Interviewer: The target is a DUF3617 domain-containing protein from Paracoccaceae: MIARAGLAMALMSGAAIAQTVQPSDFNGDWTAGDPSACVLFRDSENFAMRIENGVMQGLESSCDMRDPVPVRGMGALLFDMSCGGEGETWTYRALFMQDGPDHLILVQDGLAQTLSRCLNTQPSGAGTPSK

The starting minibinder is: NEEDEAILAYLEAKSGFVNLQFKIAGQIVEKIKRRGFTESASNQLKVVLFDGRRLLRIMEKLRETSPFPDEIDEIMEQAEILIEIVEELFASN

Structure prediction before any mutation:
């Protein structure tokens, strides 16, 4: 008589927690324009935003991305941003979310923006390779 | 020619950057209408202002030697308008 106990438990429940996004997953150059048109001359002057080693560099501002907190089910981290520019300092809370390896959703208090990863310009050796 | 194509691609990226700054500024303005001129709004406007001023300086320098002054002038005009919007918001609050 057939005793097929059993569907093997190929359940992947619980594995989703082990695949949380890491801060280094956001490393790279990000643009609101054409991703193929990214120019990497003189770092801070030639890209919309660069994330590297826990620092987000804008054109005239720089923010430390501190105290990452995972957001369940969203491929996202919350950060306390500690920023400086033009002799001033400020802080804010932000959510960074990937929508696939080449799209970034950035949310702050009362505003959101989307960016695309620069094509063929991933800094080699500066961070984790994109997938 | 390839050098001209590279310069135009660079200018396209800067145009996209300033368009993003206008979208961000618009969201901050709407937030101010709903919630007033909070410290959060002030800090967000500072980023827009500092980046706008830097972009304007970069474009002014590039204009001295660029084969595409019209494209640069468009970006500079947009950056100047953006800066004026932000400065007006600070001045009235």
């Amino acid at each position: 008589m057939i005793a097929r106990a059993g569907l093997a438990m190929a359940l992947m429940s619980g594995a989703a927690i082990a695949q949380t996004v890491q801060p280094s997953d956001f490393n790279g150059d990000w643009t609101a324009g054409d991703p193929s048109a990214c120019v990497l001359f003189r770092d801070s002057e030639n890209f919309a935003m660069r994330i590297e080693n826990g620092v987000m560099q804008g054109l005239e501002s720089s923010c430390d991305m501190r105290d990452p907190v995972p957001v369940r089910g969203m491929g996202a981290l919350l950060f306390d941003m500690s920023c400086g520019g033009e002799g001033e300092t400020w802080t804010y809370r932000a959510l960074f979310m990937q929508d696939g390896p080449d799209h970034l959703i950035l949310v702050q208090d009362g505003l959101a923006q989307t960016l695309s990863r620069c094509l063929n310009t991933q800094p080699s050796g500066a961070g984790t390779p994109s997938k | 020619n390839e050098e001209d194509e590279a310069i135009l691609a660079y200018l396209e990226a800067k145009s996209g950057f300033v368009n993003l700054q206008f979208k961000i500024a618009g969201q901050i303005v709407e937030k101010i209408k709903r919630r007033g001129f909070t410290e959060s709004a002030s800090n967000q406007l500072k980023v827009v202002l500092f980046d706008g001023r830097r972009l304007l300086r970069i474009m002014e320098k590039l204009r001295e030697t660029s084969p595409f002054p019209d494209e640069i002038d468009e970006i500079m005009e947009q950056a100047e308008i953006l800066i004026e919007i932000v400065e007006e918001l600070f001045a009235s609050n």

Designer: Every structure and binding outcome here is computed, and nothing has been measured.

Interviewer: Evaluate the binder substitutions A6L+G16S: is the predicted binding better, worse or equivalent?

Designer: Better, so this mutant becomes the baseline for comparison. In the binder's first helix, A6 has no stable contact, whereas the longer leucine reaches target V39. S16, like the glycine, only grazes target A32 and G33. The new hydrophobic contact may explain the gain, though neither substitution is tested alone.

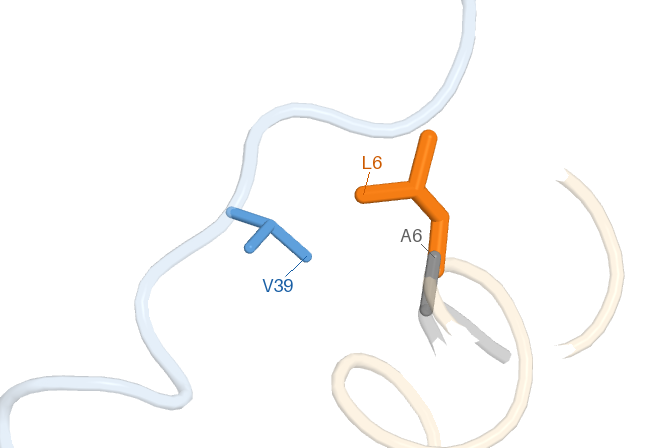
A6L beside target V39, with the old side chain gray, the new one orange and target residues blue. Here and below, any dashes link polar atoms that lie close in one sampled model; a bond that most other predictions lack is treated as absent in the text.

Interviewer: How is A9M+V47T+R54P expected to change binding?

Designer: It erodes it severely, and no reliable bound structure emerges. In the baseline, A9 rests on target A37 and V39, V47 on target W90, and R54 forms a salt bridge with target E60. Proline removes that charge and probably distorts the binder's second helix, but all three substitutions are suspects.

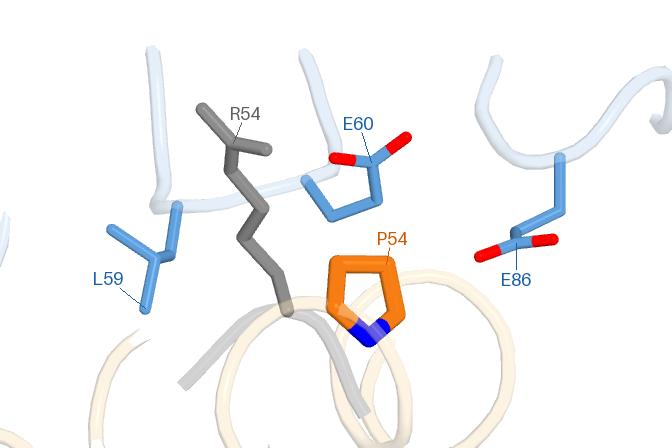
R54P laid onto the earlier design's pose, near target L59, E60 and E86.

Interviewer: Judge K14A: does predicted binding drop?

Designer: No, it climbs, and this becomes the baseline. The lysine's hydrogen bond to the backbone of target E45 goes, but alanine packs against target F47, as binder Y10, F17 and L55 now do too. Shortening the side chain apparently lets a hydrophobic cluster close around that ring.

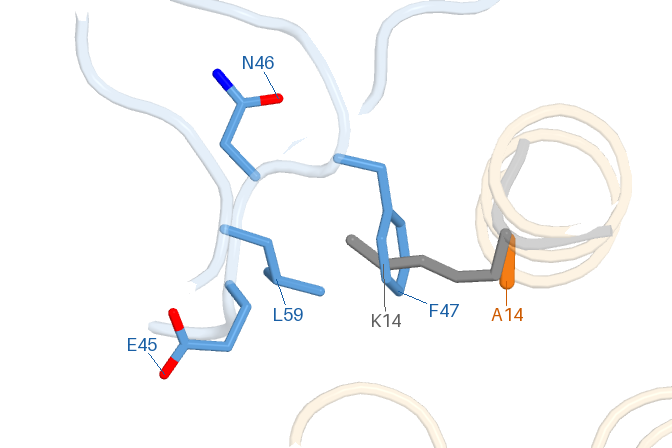
K14A with target E45, N46, F47 and L59.

Interviewer: True or false: I7E+R54K weakens predicted binding.

Designer: False; it barely shifts, so the baseline stays. E7 leans on target F41 as isoleucine does. K54 loses arginine's salt bridge to target E60 but keeps the one to E45, which may be enough in this acidic patch.

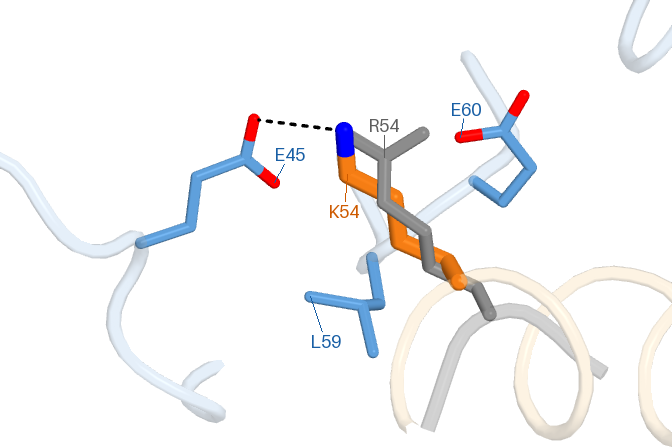
R54K with target E45, L59 and E60.

Interviewer: Would K31I be expected to raise or lower binding?

Designer: Neither, most likely, and it isn't kept. Lysine's salt bridge and hydrogen bond with target D109 give way to isoleucine touching target G110. That charge pair seems dispensable.

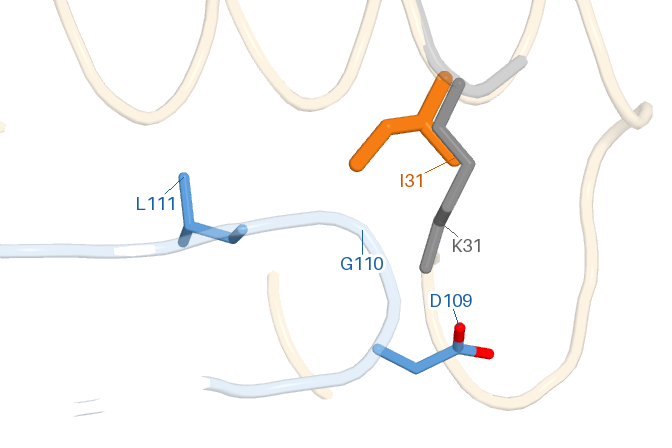
K31I with target D109, G110 and L111.

Interviewer: Can you tell me whether A13R+S40N+M59Q improves or worsens predicted binding?

Designer: It worsens it. Where alanine hardly touches the target, R13 hydrogen-bonds to target A37, V39 and N46. Binder N40 loses serine's hydrogen bond to target D109, while position 59 stays marginal. The added contacts don't explain the decline, though burying a bulky, charged arginine could be costly.

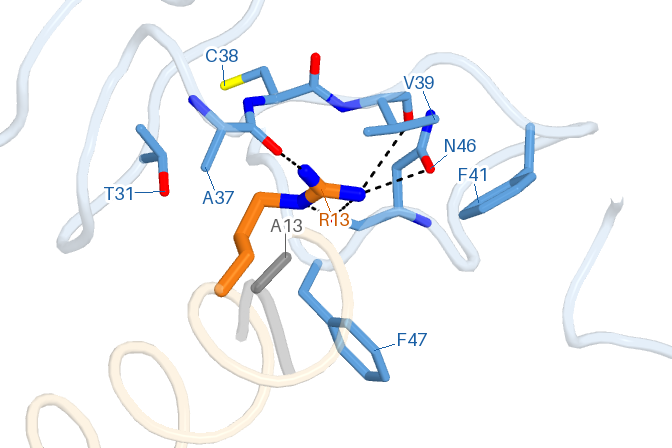
A13R amid target residues including A37, C38, V39 and N46.

Interviewer: How does I7E+A13G+Q44M fare in the predictions?

Designer: It is a better binder, and the new baseline. Glycine may let the first helix sit closer: its backbone hydrogen-bonds to target S36, and binder S16 now bonds to the backbone of target D34. In the second helix, M44 trades glutamine's hydrogen bonds to target Q108 and D109 for packing against both, and still touches L111. E7 stays on target F41. No substitution can take sole credit.

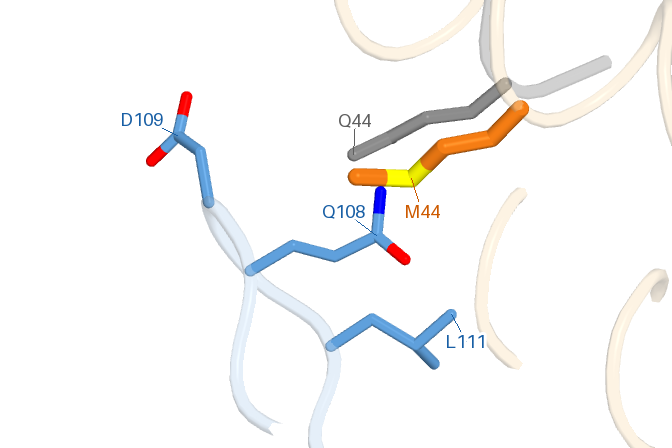
Q44M with target Q108, D109 and L111.

Interviewer: What does R34K do to modelled binding?

Designer: It leaves it as is, and the baseline stands. Neither side chain at this first-helix position holds a lasting target contact, and both are positive.

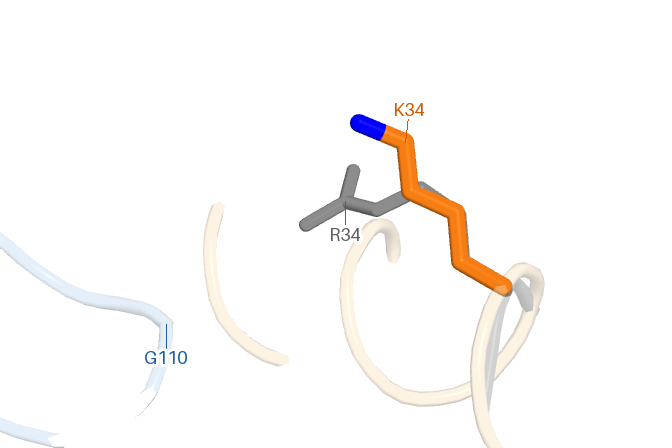
R34K with target G110.

Interviewer: Does predicted binding drop with L6P+T65E?

Designer: No, it holds steady, so neither is adopted. L6 now lies against target F41, and proline does likewise; a helix may tolerate proline this near its start. Binder position 65 merely loses a faint contact with target R42.

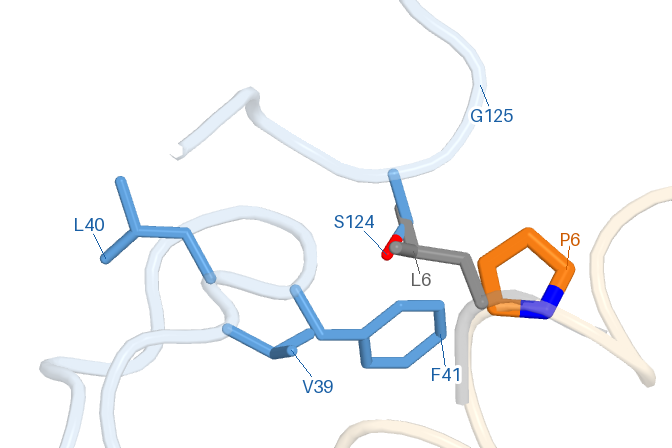
L6P near target V39, L40 and F41.

Interviewer: True or false: E3D+F17Y+L20Y is predicted to bind more weakly.

Designer: False; it is about level, and the baseline stays. D3 keeps the salt bridge to target R42, and Y17 keeps the packing against target F47 and L59. Y20 still covers target A32 and adds a hydrogen bond to Q113, while binder R54 loses its bridge to target E60. Gains and losses may cancel.

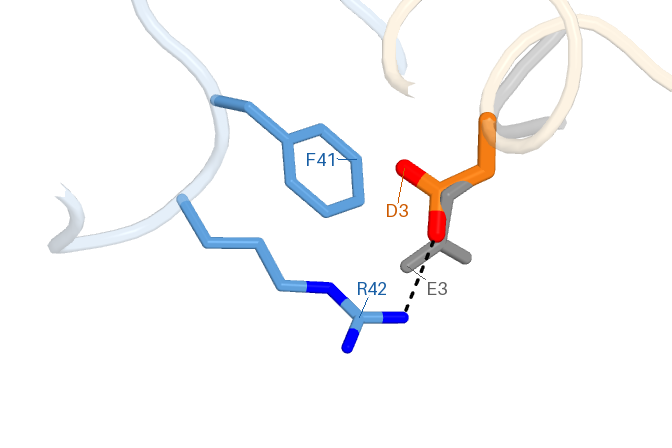
E3D with target F41 and R42.

Interviewer: Relative to the baseline, should I24Y raise or lower binding?

Designer: It would likely leave binding unchanged, and it isn't retained. Isoleucine only brushes target L111 and Q113, and tyrosine only Q113, so the larger ring finds little to grip.

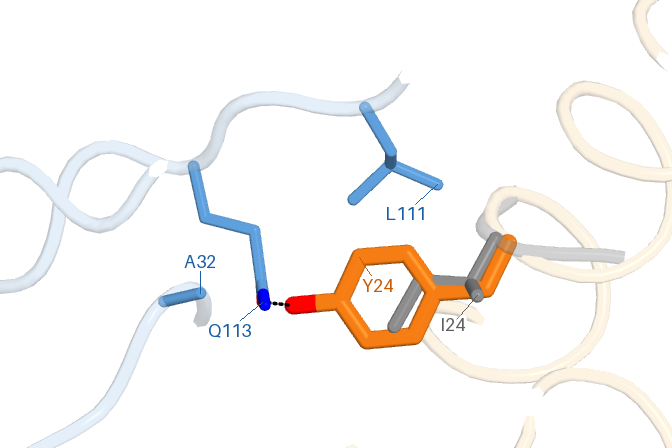
I24Y with target A32, L111 and Q113.

Interviewer: Does Y10F+F50Y improve or worsen the prediction?

Designer: Neither; it looks neutral, and the baseline holds. Without the hydroxyl, F10 loses the hydrogen bond to the backbone of target E45 and some packing, but stays against target F41 and F47. Y50 preserves most of phenylalanine's contacts, including target G85 and W90, and hydrogen-bonds to E88.

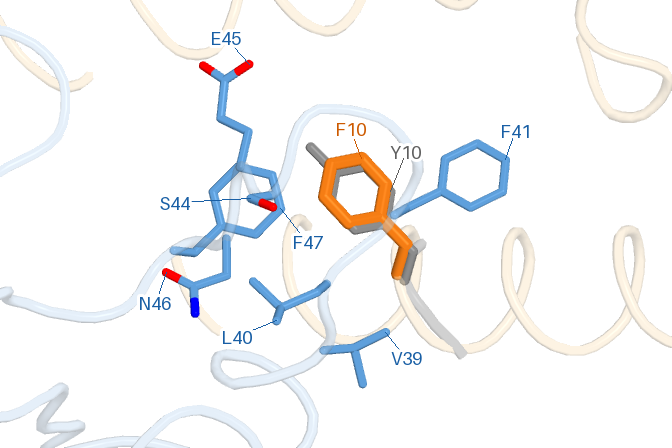
Y10F among target residues including V39, F41, E45 and F47.

Interviewer: Evaluate E3D+A14V+D51Y: better, worse or equivalent in the model?

Designer: Far worse. D3 still pairs with target R42 but leaves F41, and V14 still touches target F47. Y51 stays on target L59 but loses aspartate's hydrogen bond to the E60 backbone. Binder N43 also slips off target W90, and K46 loses its bridge to target E88. Since E3D was tolerated earlier, added bulk at 14 or 51 is the likelier cause.

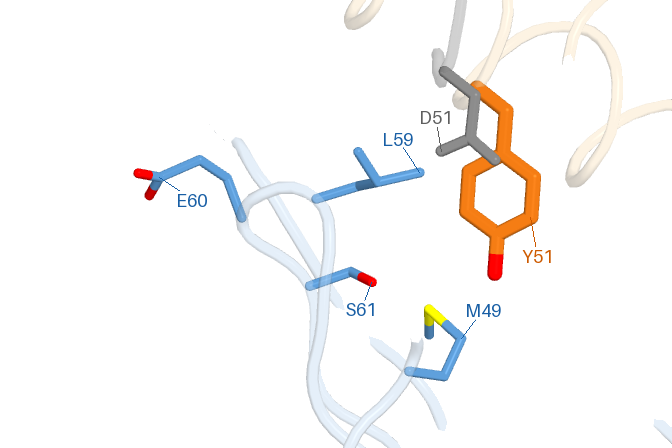
D51Y with target M49, L59, E60 and S61.

Interviewer: Explain how E7V+K46R+F50H changes predicted binding.

Designer: It erodes it. R46 preserves the salt bridge to target E88, but V7 loses touch with target F41, and H50 no longer reaches target G85, E88 or W90. The smaller, more polar ring probably covers that surface poorly, although the loss at F41 may also count.

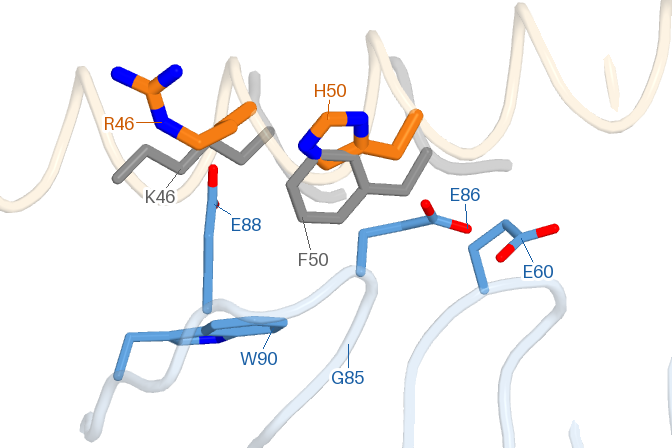
F50H and K46R with target E60, G85, E86, E88 and W90.

Interviewer: Judge S16H+F50S: is binding expected to drop?

Designer: Yes, it drops. H16 touches target D34 but lacks serine's hydrogen bond to its backbone. S50 bonds to target E86, yet gives up the same packing that histidine did. Together with the tolerated tyrosine, this suggests position 50 needs a large aromatic, though S16H may contribute.

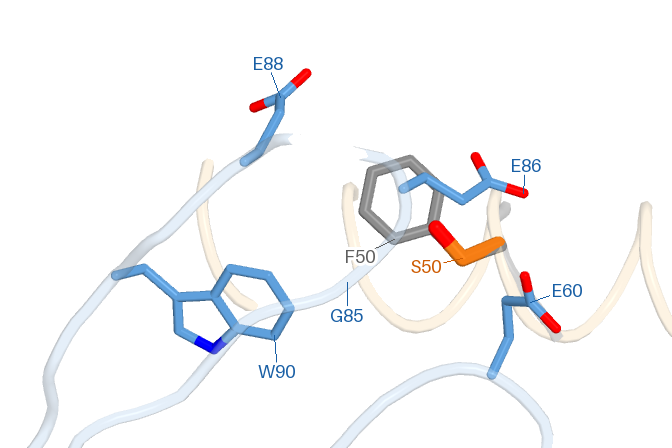
F50S with target E60, G85, E86, E88 and W90.

Interviewer: True or false: Y10E+N43Y makes a weaker binder in the predictions.

Designer: False; binding hardly moves, and the baseline remains. E10 gives up tyrosine's contacts with target S44, E45 and F47, but gains a salt bridge and hydrogen bond with target R42, which may compensate. Y43 rests on target W90 just as asparagine does.

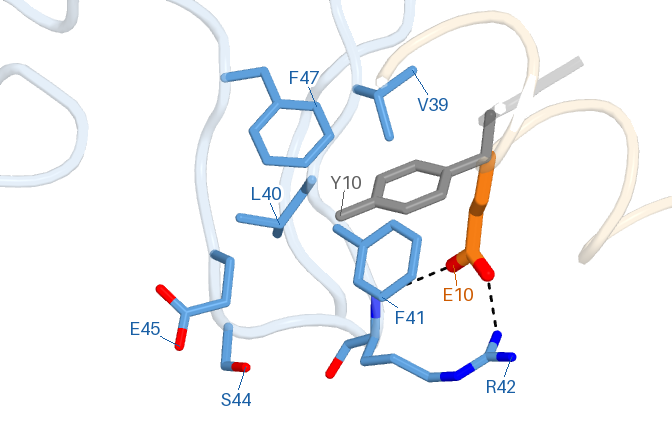
Y10E among target residues including V39, F41, R42 and F47.

Interviewer: Would you expect E3R+L20Q+R54L to raise or lower binding?

Designer: Lower it sharply; the prediction settles on no convincing complex. R3 puts a positive charge where glutamate paired with target R42. Q20 replaces a leucine resting on target A32, and L54 cannot form salt bridges with target E45 or E60. Both mutants lacking a positive charge at 54 fare very badly, though each carries other substitutions.

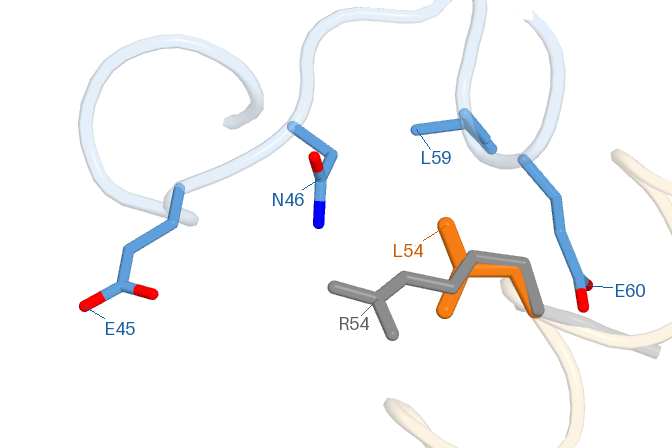
R54L with target E45, N46, L59 and E60.

Interviewer: Can you tell me whether Q27E helps or hurts modelled binding?

Designer: Neither, so it isn't carried forward. Glutamate lies against target L111 as glutamine does, suggesting that shape matters more than charge there.

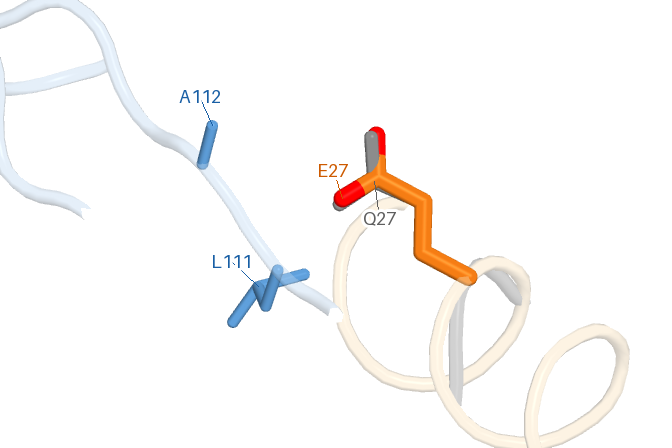
Q27E with target L111 and A112.

Interviewer: Which design comes out best overall?

Designer: The one carrying A6L+I7E+A13G+K14A+G16S+Q44M, predicted to bind far better than the start, with a confidently modelled interface.

Its sequence is: NEEDELELAYLEGASSFVNLQFKIAGQIVEKIKRRGFTESASNMLKVVLFDGRRLLRIMEKLRETSPFPDEIDEIMEQAEILIEIVEELFASN

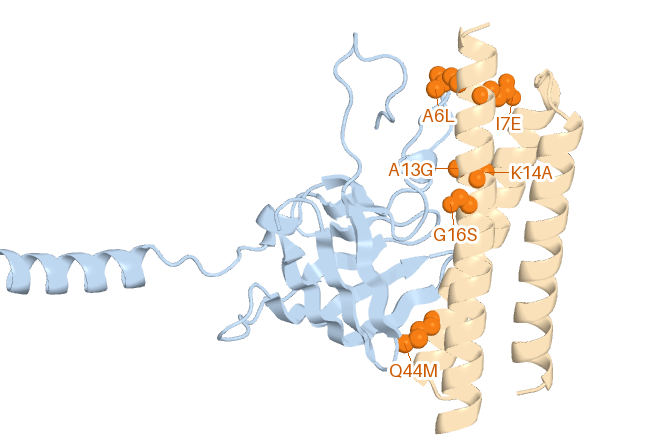
The final complex, with the target pale blue, the binder pale orange and side chains that differ from the start as orange spheres.

Interviewer: What does this target want from a binder?

Designer: On the binder's first helix, the predictions favor small residues at 13 and 14, with an aromatic at 17 against target F47 and L59. Positions 6, 7 and 10 cover target F41 and accept varied side chains, an acid at 3 suits target R42, and serine at 16 reaches the D34 backbone.

On the second helix, they favor phenylalanine or tyrosine at 50 against target W90, aspartate at 51 for the E60 backbone, and arginine or lysine at 54 for the acidic patch around target E45 and E60. Methionine at 44 suits target Q108 and L111.

The predictions argue against bulk at 13, 14 or 51, smaller polar residues at 50, and an uncharged 54. Only K14A tests any of those cautions alone, so the rest are inferences from combined substitutions.